Biochemist: The target is a Pseudomonas thioredoxin family protein: MSMISLHNPFTLKSLLERYEHHRPSLLLIRSESCPPCVELHPQLETLAGQWPRVDFYEFNVDTCADPQQDFELTQLFQWWGVKYLPSQIFLATGLTPDIISTRRLDVIERKLHALSRPAADLTPPGIQPR

The starting nanobody, numbered sequentially, is: QVQLVESGGGLVQAGGSLRLSCAASGSISSNSNMGWYRQAPGKQRELVATIGYGDGPQYADSVKGRFTISRDNAKNTVYLQMNSLKPEDTAVYYCRHSQVRGGIYSSYWGQGTQVTVSS

Here is the predicted structure of the unmutated complex.
């Protein structure tokens, strides 16, 4: 499973604002001008293959095509609290986006484990998602 | 704060050449991503070429083999060498600079330089 590339800040906005997510998701915010991003990106491509029930997205900020897209992206970063690159955003139905900024794959994997069992602590025993 | 100034545009006959320059003032990173975009009347702005830290030069299909992007980090300047120009290359050309410093993303656009290619 490879990461799905997002190229448009408005598509990114739609994803971040969505209440329902078909599957739990991880979104990488990156730039080719960001050495830690360049190092992390292939590691997440590999990790995506190990998590077939999680959708992996990536947004390269360098793909903004005009000043309006750059402005929209900046507004999204300010609104959601994306301060540093690389950033990882964890998405699941009914959960507020969880944003972190790390180079550490072990931190990302711990978040993925927690995300892959959404509401497990809130689901009564004997009732499981189909 | 970064300010970008494009120069080198003008009127040229089809088949001719121009070299665009984009000089950056202010604090820029040597590993920044710099690029050229263009906008023809009534059309959306489109990517022409980029050159960045993690990649070598990248080009739109419509300009491959005719245009060459390069950078001079000592002068904080990016160039676009445009050869074999065609009337469809007529546009305002904009320089874009983006960088991540201390993990923080920023981007800047120039004011644009007109390129007009007559048949």

Structural biologist: All structures and binding effects here are computed predictions, not measurements.

Biochemist: Is p.Gly52Asn in the binder's CDR2 predicted to strengthen or weaken binding?

Structural biologist: To weaken it. Glycine makes no consistent contact, while asparagine rests against target Glu32. Binder Asn33 gains a hydrogen bond to target Asp62 but loses one to target Ser33, and binder Tyr105 loses its bond to target Asp70. Those losses may outweigh the gains.

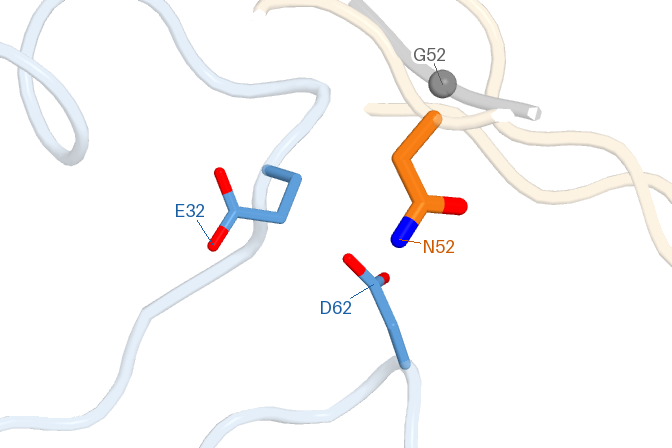
The p.Gly52Asn change near target Glu32 and Asp62, with the old side chain gray, the new orange and target residues blue. These views use one predicted model apiece and draw its polar contacts as dashes; some don't hold up in repeat predictions, and the text doesn't count them.

Biochemist: What does p.Ile104Asn in CDR3 do to the complex?

Structural biologist: It weakens it in the model. Isoleucine packs against target Tyr84, whereas the polar asparagine only grazes that ring and Lys83. Binder Asn31, Asn33 and Tyr105 also lose hydrogen bonds.

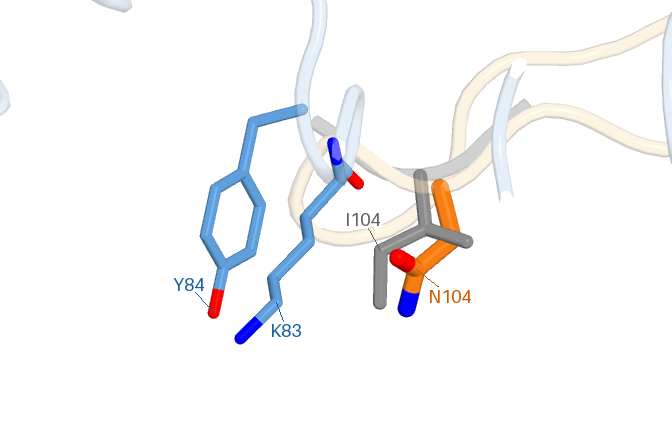
The p.Ile104Asn change beside target Lys83 and Tyr84.

Biochemist: Should I expect p.Val100Tyr, also in CDR3, to boost binding?

Structural biologist: No, expect a steep decline. Valine nestles against target Ser33, Cys34 and Leu85, and tyrosine yields no reliable binding arrangement. The ring is probably too large.

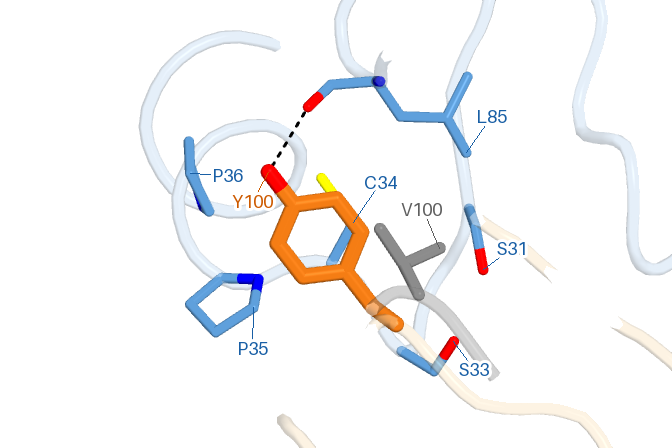
The p.Val100Tyr change near target Ser33, Cys34 and Leu85.

Biochemist: Is the CDR3 variant p.Arg96Lys predicted to be the better binder?

Structural biologist: Yes, and it becomes the parent. Arginine hydrogen-bonds to the backbone of target Val61 and Asp62. Lysine bonds to the Cys64 backbone instead, keeping the salt bridge to Asp70. Binder Asn31 gains packing on target Pro35, though Asn33 and Tyr105 each lose a contact. Lysine's smaller charged tip may fit more comfortably.

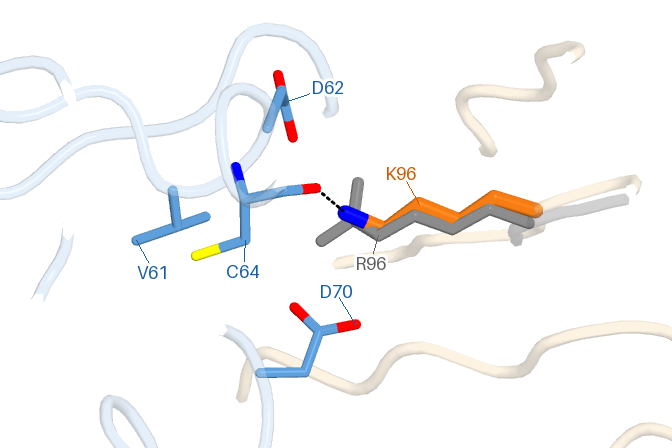
The p.Arg96Lys change among target Val61, Asp62, Cys64 and Asp70.

Biochemist: Tell me whether p.Val100Thr gains or loses affinity.

Structural biologist: It gains predicted affinity and joins Lys96 in the parent. Threonine still packs on target Cys34 and, although it gives up Leu85, hydrogen-bonds to Ser33 through both backbone and side chain. A hydroxyl on a valine-sized frame seems to suit this partly polar loop. Binder Asn33 also bonds to target Asp62, and binder Tyr105 reaches target Ser31.

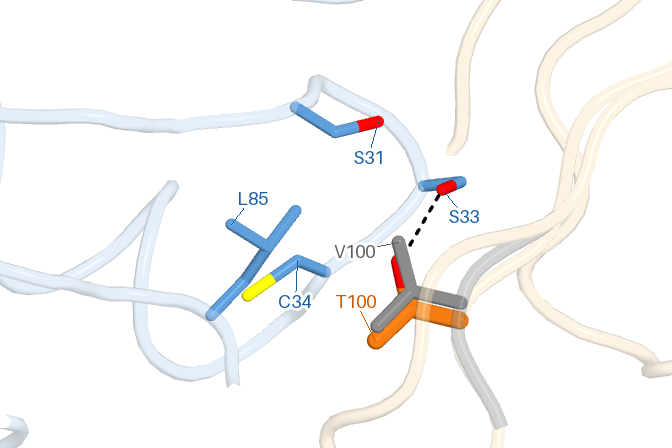
The p.Val100Thr change with target Ser31, Ser33, Cys34 and Leu85.

Biochemist: Is this binder improved by p.Gly103Leu in CDR3?

Structural biologist: It appears not; predicted binding worsens sharply. Glycine makes a backbone-to-backbone hydrogen bond with target Leu85, and the leucine variant has no dependable placement. That close approach may need glycine's flexibility or its lack of a side chain.

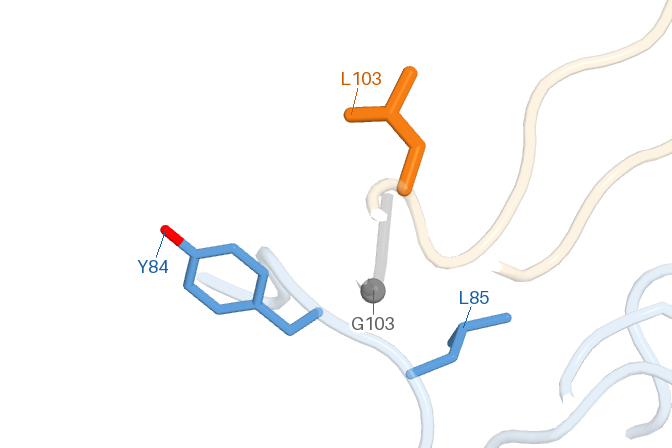
The p.Gly103Leu variant overlaid on the parent's pose, beside target Tyr84 and Leu85.

Biochemist: Is p.Ser107Ala in CDR3 predicted to strengthen or weaken binding?

Structural biologist: Neither; it stays about the same, and the parent keeps serine. Its hydroxyl bonds to target Asp70, which alanine hardly reaches. The bond seems dispensable, perhaps because binder Lys96 and Trp109 also engage that carboxylate.

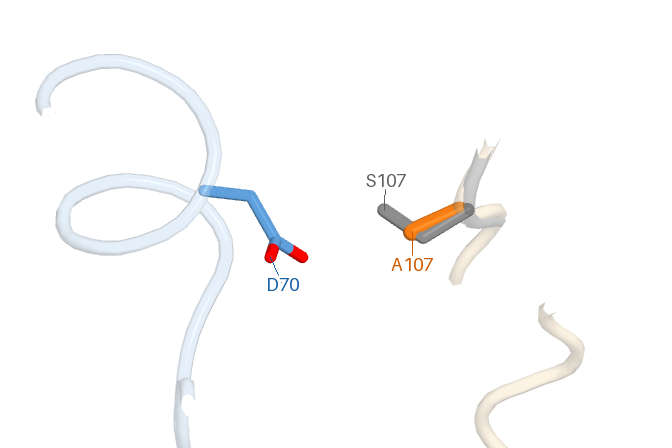
The p.Ser107Ala change next to target Asp70.

Biochemist: What does p.Thr100Asp do to the strength of the complex?

Structural biologist: It greatly weakens the modelled complex. Threonine's contacts with target Ser33 and Cys34 give way to no trustworthy arrangement. Burying a charge is probably costly where the small, neutral valine and threonine both fit.

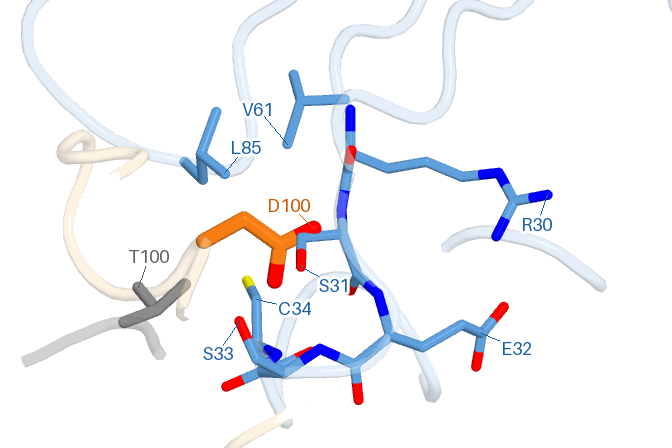
The p.Thr100Asp variant overlaid on the parent's pose, near target Ser33, Cys34 and Leu85.

Biochemist: Should I expect p.Ile104Asn to boost binding in the current parent?

Structural biologist: No, expect a large decline. This time asparagine packs on target Tyr84 as isoleucine does, so the contacts don't explain the drop. Both results suggest a preference for a hydrophobic side chain against that ring.

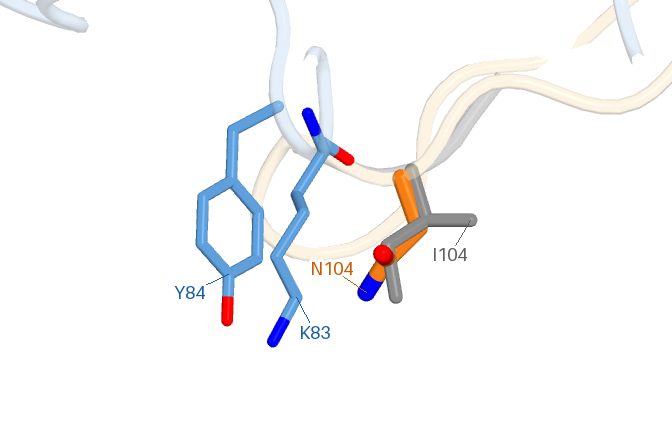
The p.Ile104Asn change with target Lys83 and Tyr84.

Biochemist: Is the CDR2 variant p.Asp55Glu predicted to bind better?

Structural biologist: No, comparably, so aspartate stays. Either residue puts a negative charge near target Glu32. The longer glutamate adds packing there, but presumably leaves the repulsion unrelieved.

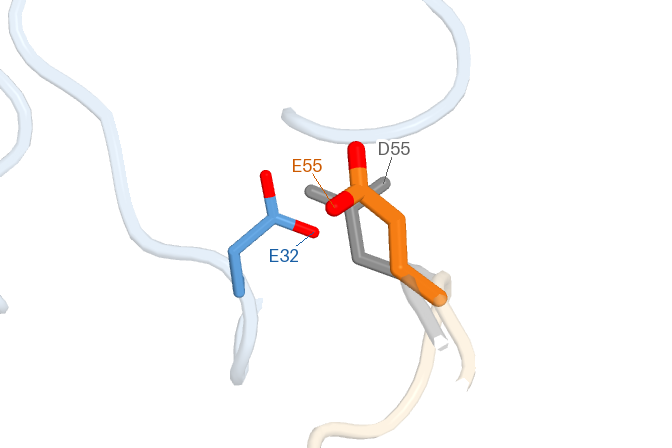
The p.Asp55Glu change beside target Glu32.

Biochemist: Does p.Ser98Lys in CDR3 gain or lose affinity?

Structural biologist: It loses a great deal of predicted affinity. Serine hydrogen-bonds to target Asp62, while the lysine variant cannot be placed with confidence. Opposite charges might seem a good match, but there is probably no room for the long chain.

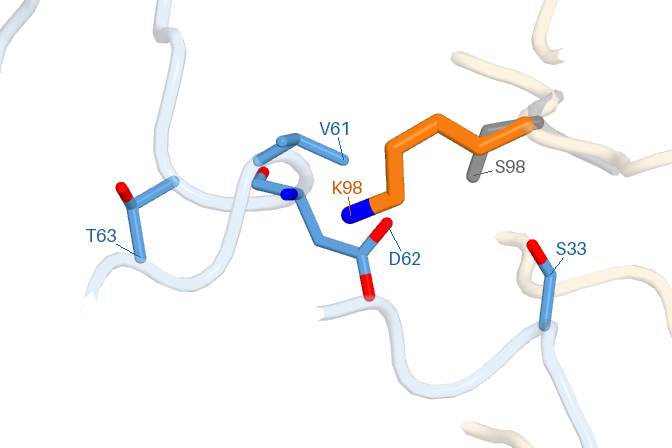
The p.Ser98Lys variant overlaid on the parent's pose, near target Ser33, Val61 and Asp62.

Biochemist: Is the binder improved by p.Asn31Asp in CDR1?

Structural biologist: It appears not; computed binding worsens. Aspartate keeps the packing on target Pro35 but loses the hydrogen bond to the Ser33 backbone, plausibly because it lacks asparagine's amide donor. Binder Arg45, in the framework, picks up target Ala65, apparently without compensating.

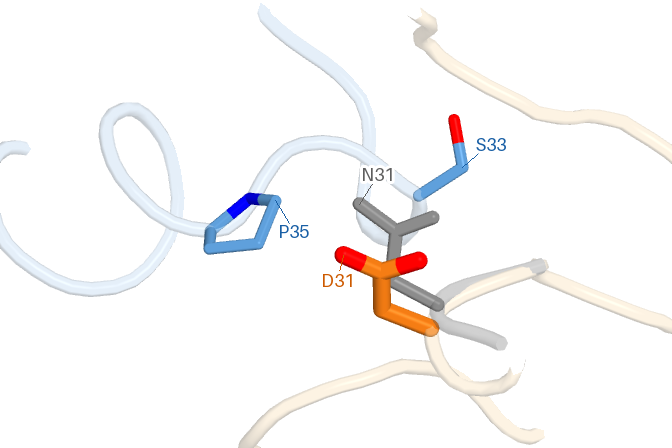
The p.Asn31Asp change beside target Ser33 and Pro35.

Biochemist: With Lys96 and Thr100 in place, is p.Gly52Asn predicted to strengthen or weaken binding?

Structural biologist: To strengthen it, so it enters the parent. Asparagine again supplies the packing on target Glu32 that glycine lacks. Binder Tyr37 loses a hydrogen bond to the target's Asp62 backbone, and Lys96 loses its salt bridge to Asp70. The contacts don't fully explain the reversal; the value of Asn52 seems to depend on the surrounding sequence.

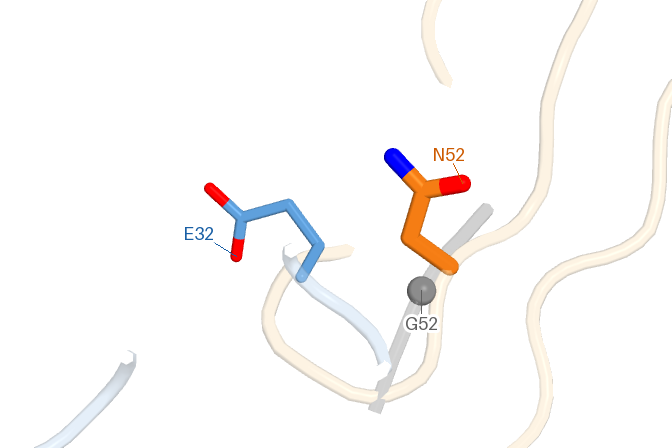
The p.Gly52Asn change next to target Glu32.

Biochemist: What does p.Lys96Tyr do to the complex?

Structural biologist: It is predicted to weaken it severely. Lysine's hydrogen bond to the target's Cys64 backbone is replaced by no credible arrangement. A rigid, uncharged ring probably fits poorly between Asp62 and Asp70.

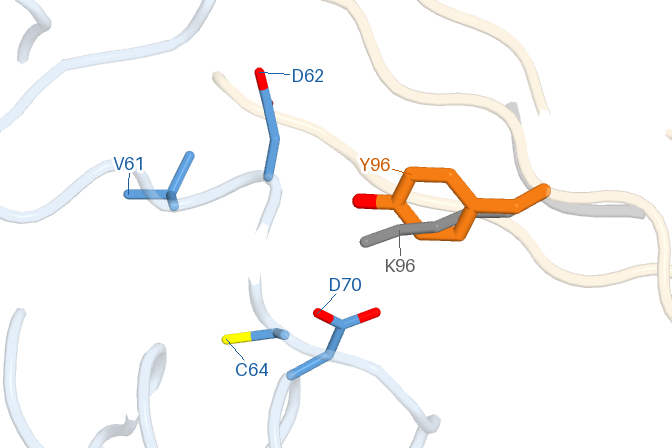
The p.Lys96Tyr variant overlaid on the parent's pose, among target Val61, Asp62, Cys64 and Asp70.

Biochemist: Should I expect p.Lys96Phe to boost binding?

Structural biologist: No, expect another steep fall, again with no reliable placement. Phenylalanine's ring cannot donate lysine's hydrogen bond to target Cys64. Together, the residues tried here suggest that this acidic patch prefers a flexible, positive side chain.

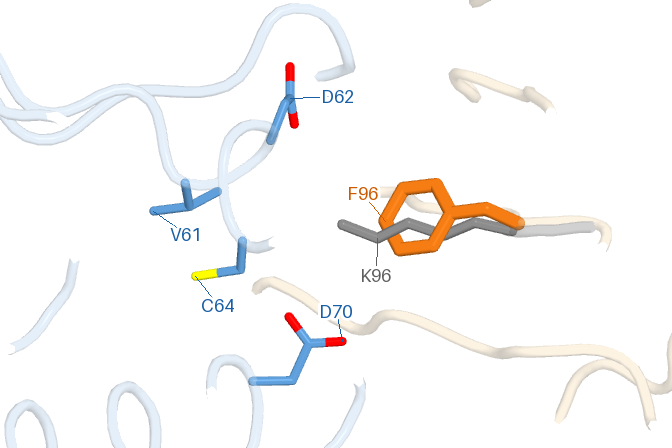
The p.Lys96Phe variant overlaid on the parent's pose, among target Val61, Asp62, Cys64 and Asp70.

Biochemist: Is the CDR1 variant p.Asn33Tyr predicted to be the better binder?

Structural biologist: No, predicted worse. Asparagine packs on target Glu32 and Ser33 and hydrogen-bonds to Asp62; tyrosine only packs, on Glu32 and Asp62. Binder Tyr37 and Lys96 gain bonds to the Asp62 backbone, and the Asp70 salt bridge returns. However, binder Asn52 and Gly54 let go of target Glu32, and Tyr53 leaves Pro35, suggesting that the ring displaces CDR2.

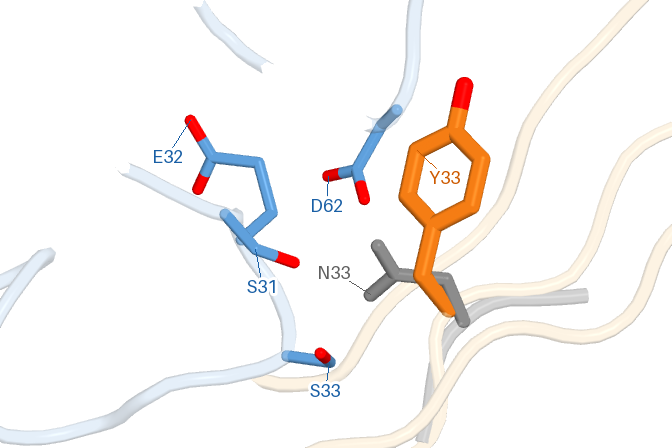
The p.Asn33Tyr change among target Ser31, Glu32, Ser33 and Asp62.

Biochemist: Which design comes out best?

Structural biologist: The one carrying p.Gly52Asn/p.Arg96Lys/p.Val100Thr, predicted to bind far better than the start, with a confidently modelled interface: QVQLVESGGGLVQAGGSLRLSCAASGSISSNSNMGWYRQAPGKQRELVATINYGDGPQYADSVKGRFTISRDNAKNTVYLQMNSLKPEDTAVYYCKHSQTRGGIYSSYWGQGTQVTVSS

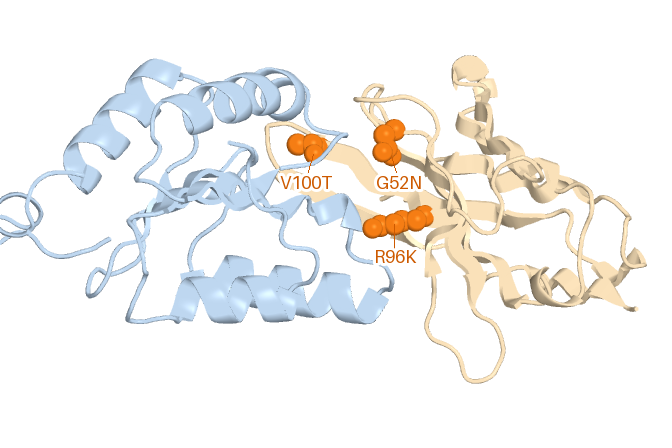
The final complex, with the target pale blue, the binder pale orange and the changed side chains as orange spheres.

Biochemist: What does this target want from a binder?

Structural biologist: Along the target's Glu32 to Pro35 stretch, the predictions favor compact, neutral, polar residues: binder Asn31, Asn33 and Thr100, plus Asn52 once Lys96 and Thr100 are present. Near target Cys64 and its acidic neighbors, they favor lysine at binder position 96 and a small serine at 98. Target Tyr84 and Leu85 suit hydrophobic Ile104 and the bare backbone of Gly103. Binder Tyr53, Tyr105 and framework Trp109 supply aromatic packing, though no variant tests them, while positions 55 and 107 tolerate conservative swaps.

The predictions argue against aromatic rings at binder positions 33, 96 and 100, aspartate at 31 or 100, lysine at 98, leucine at 103 and asparagine at 104.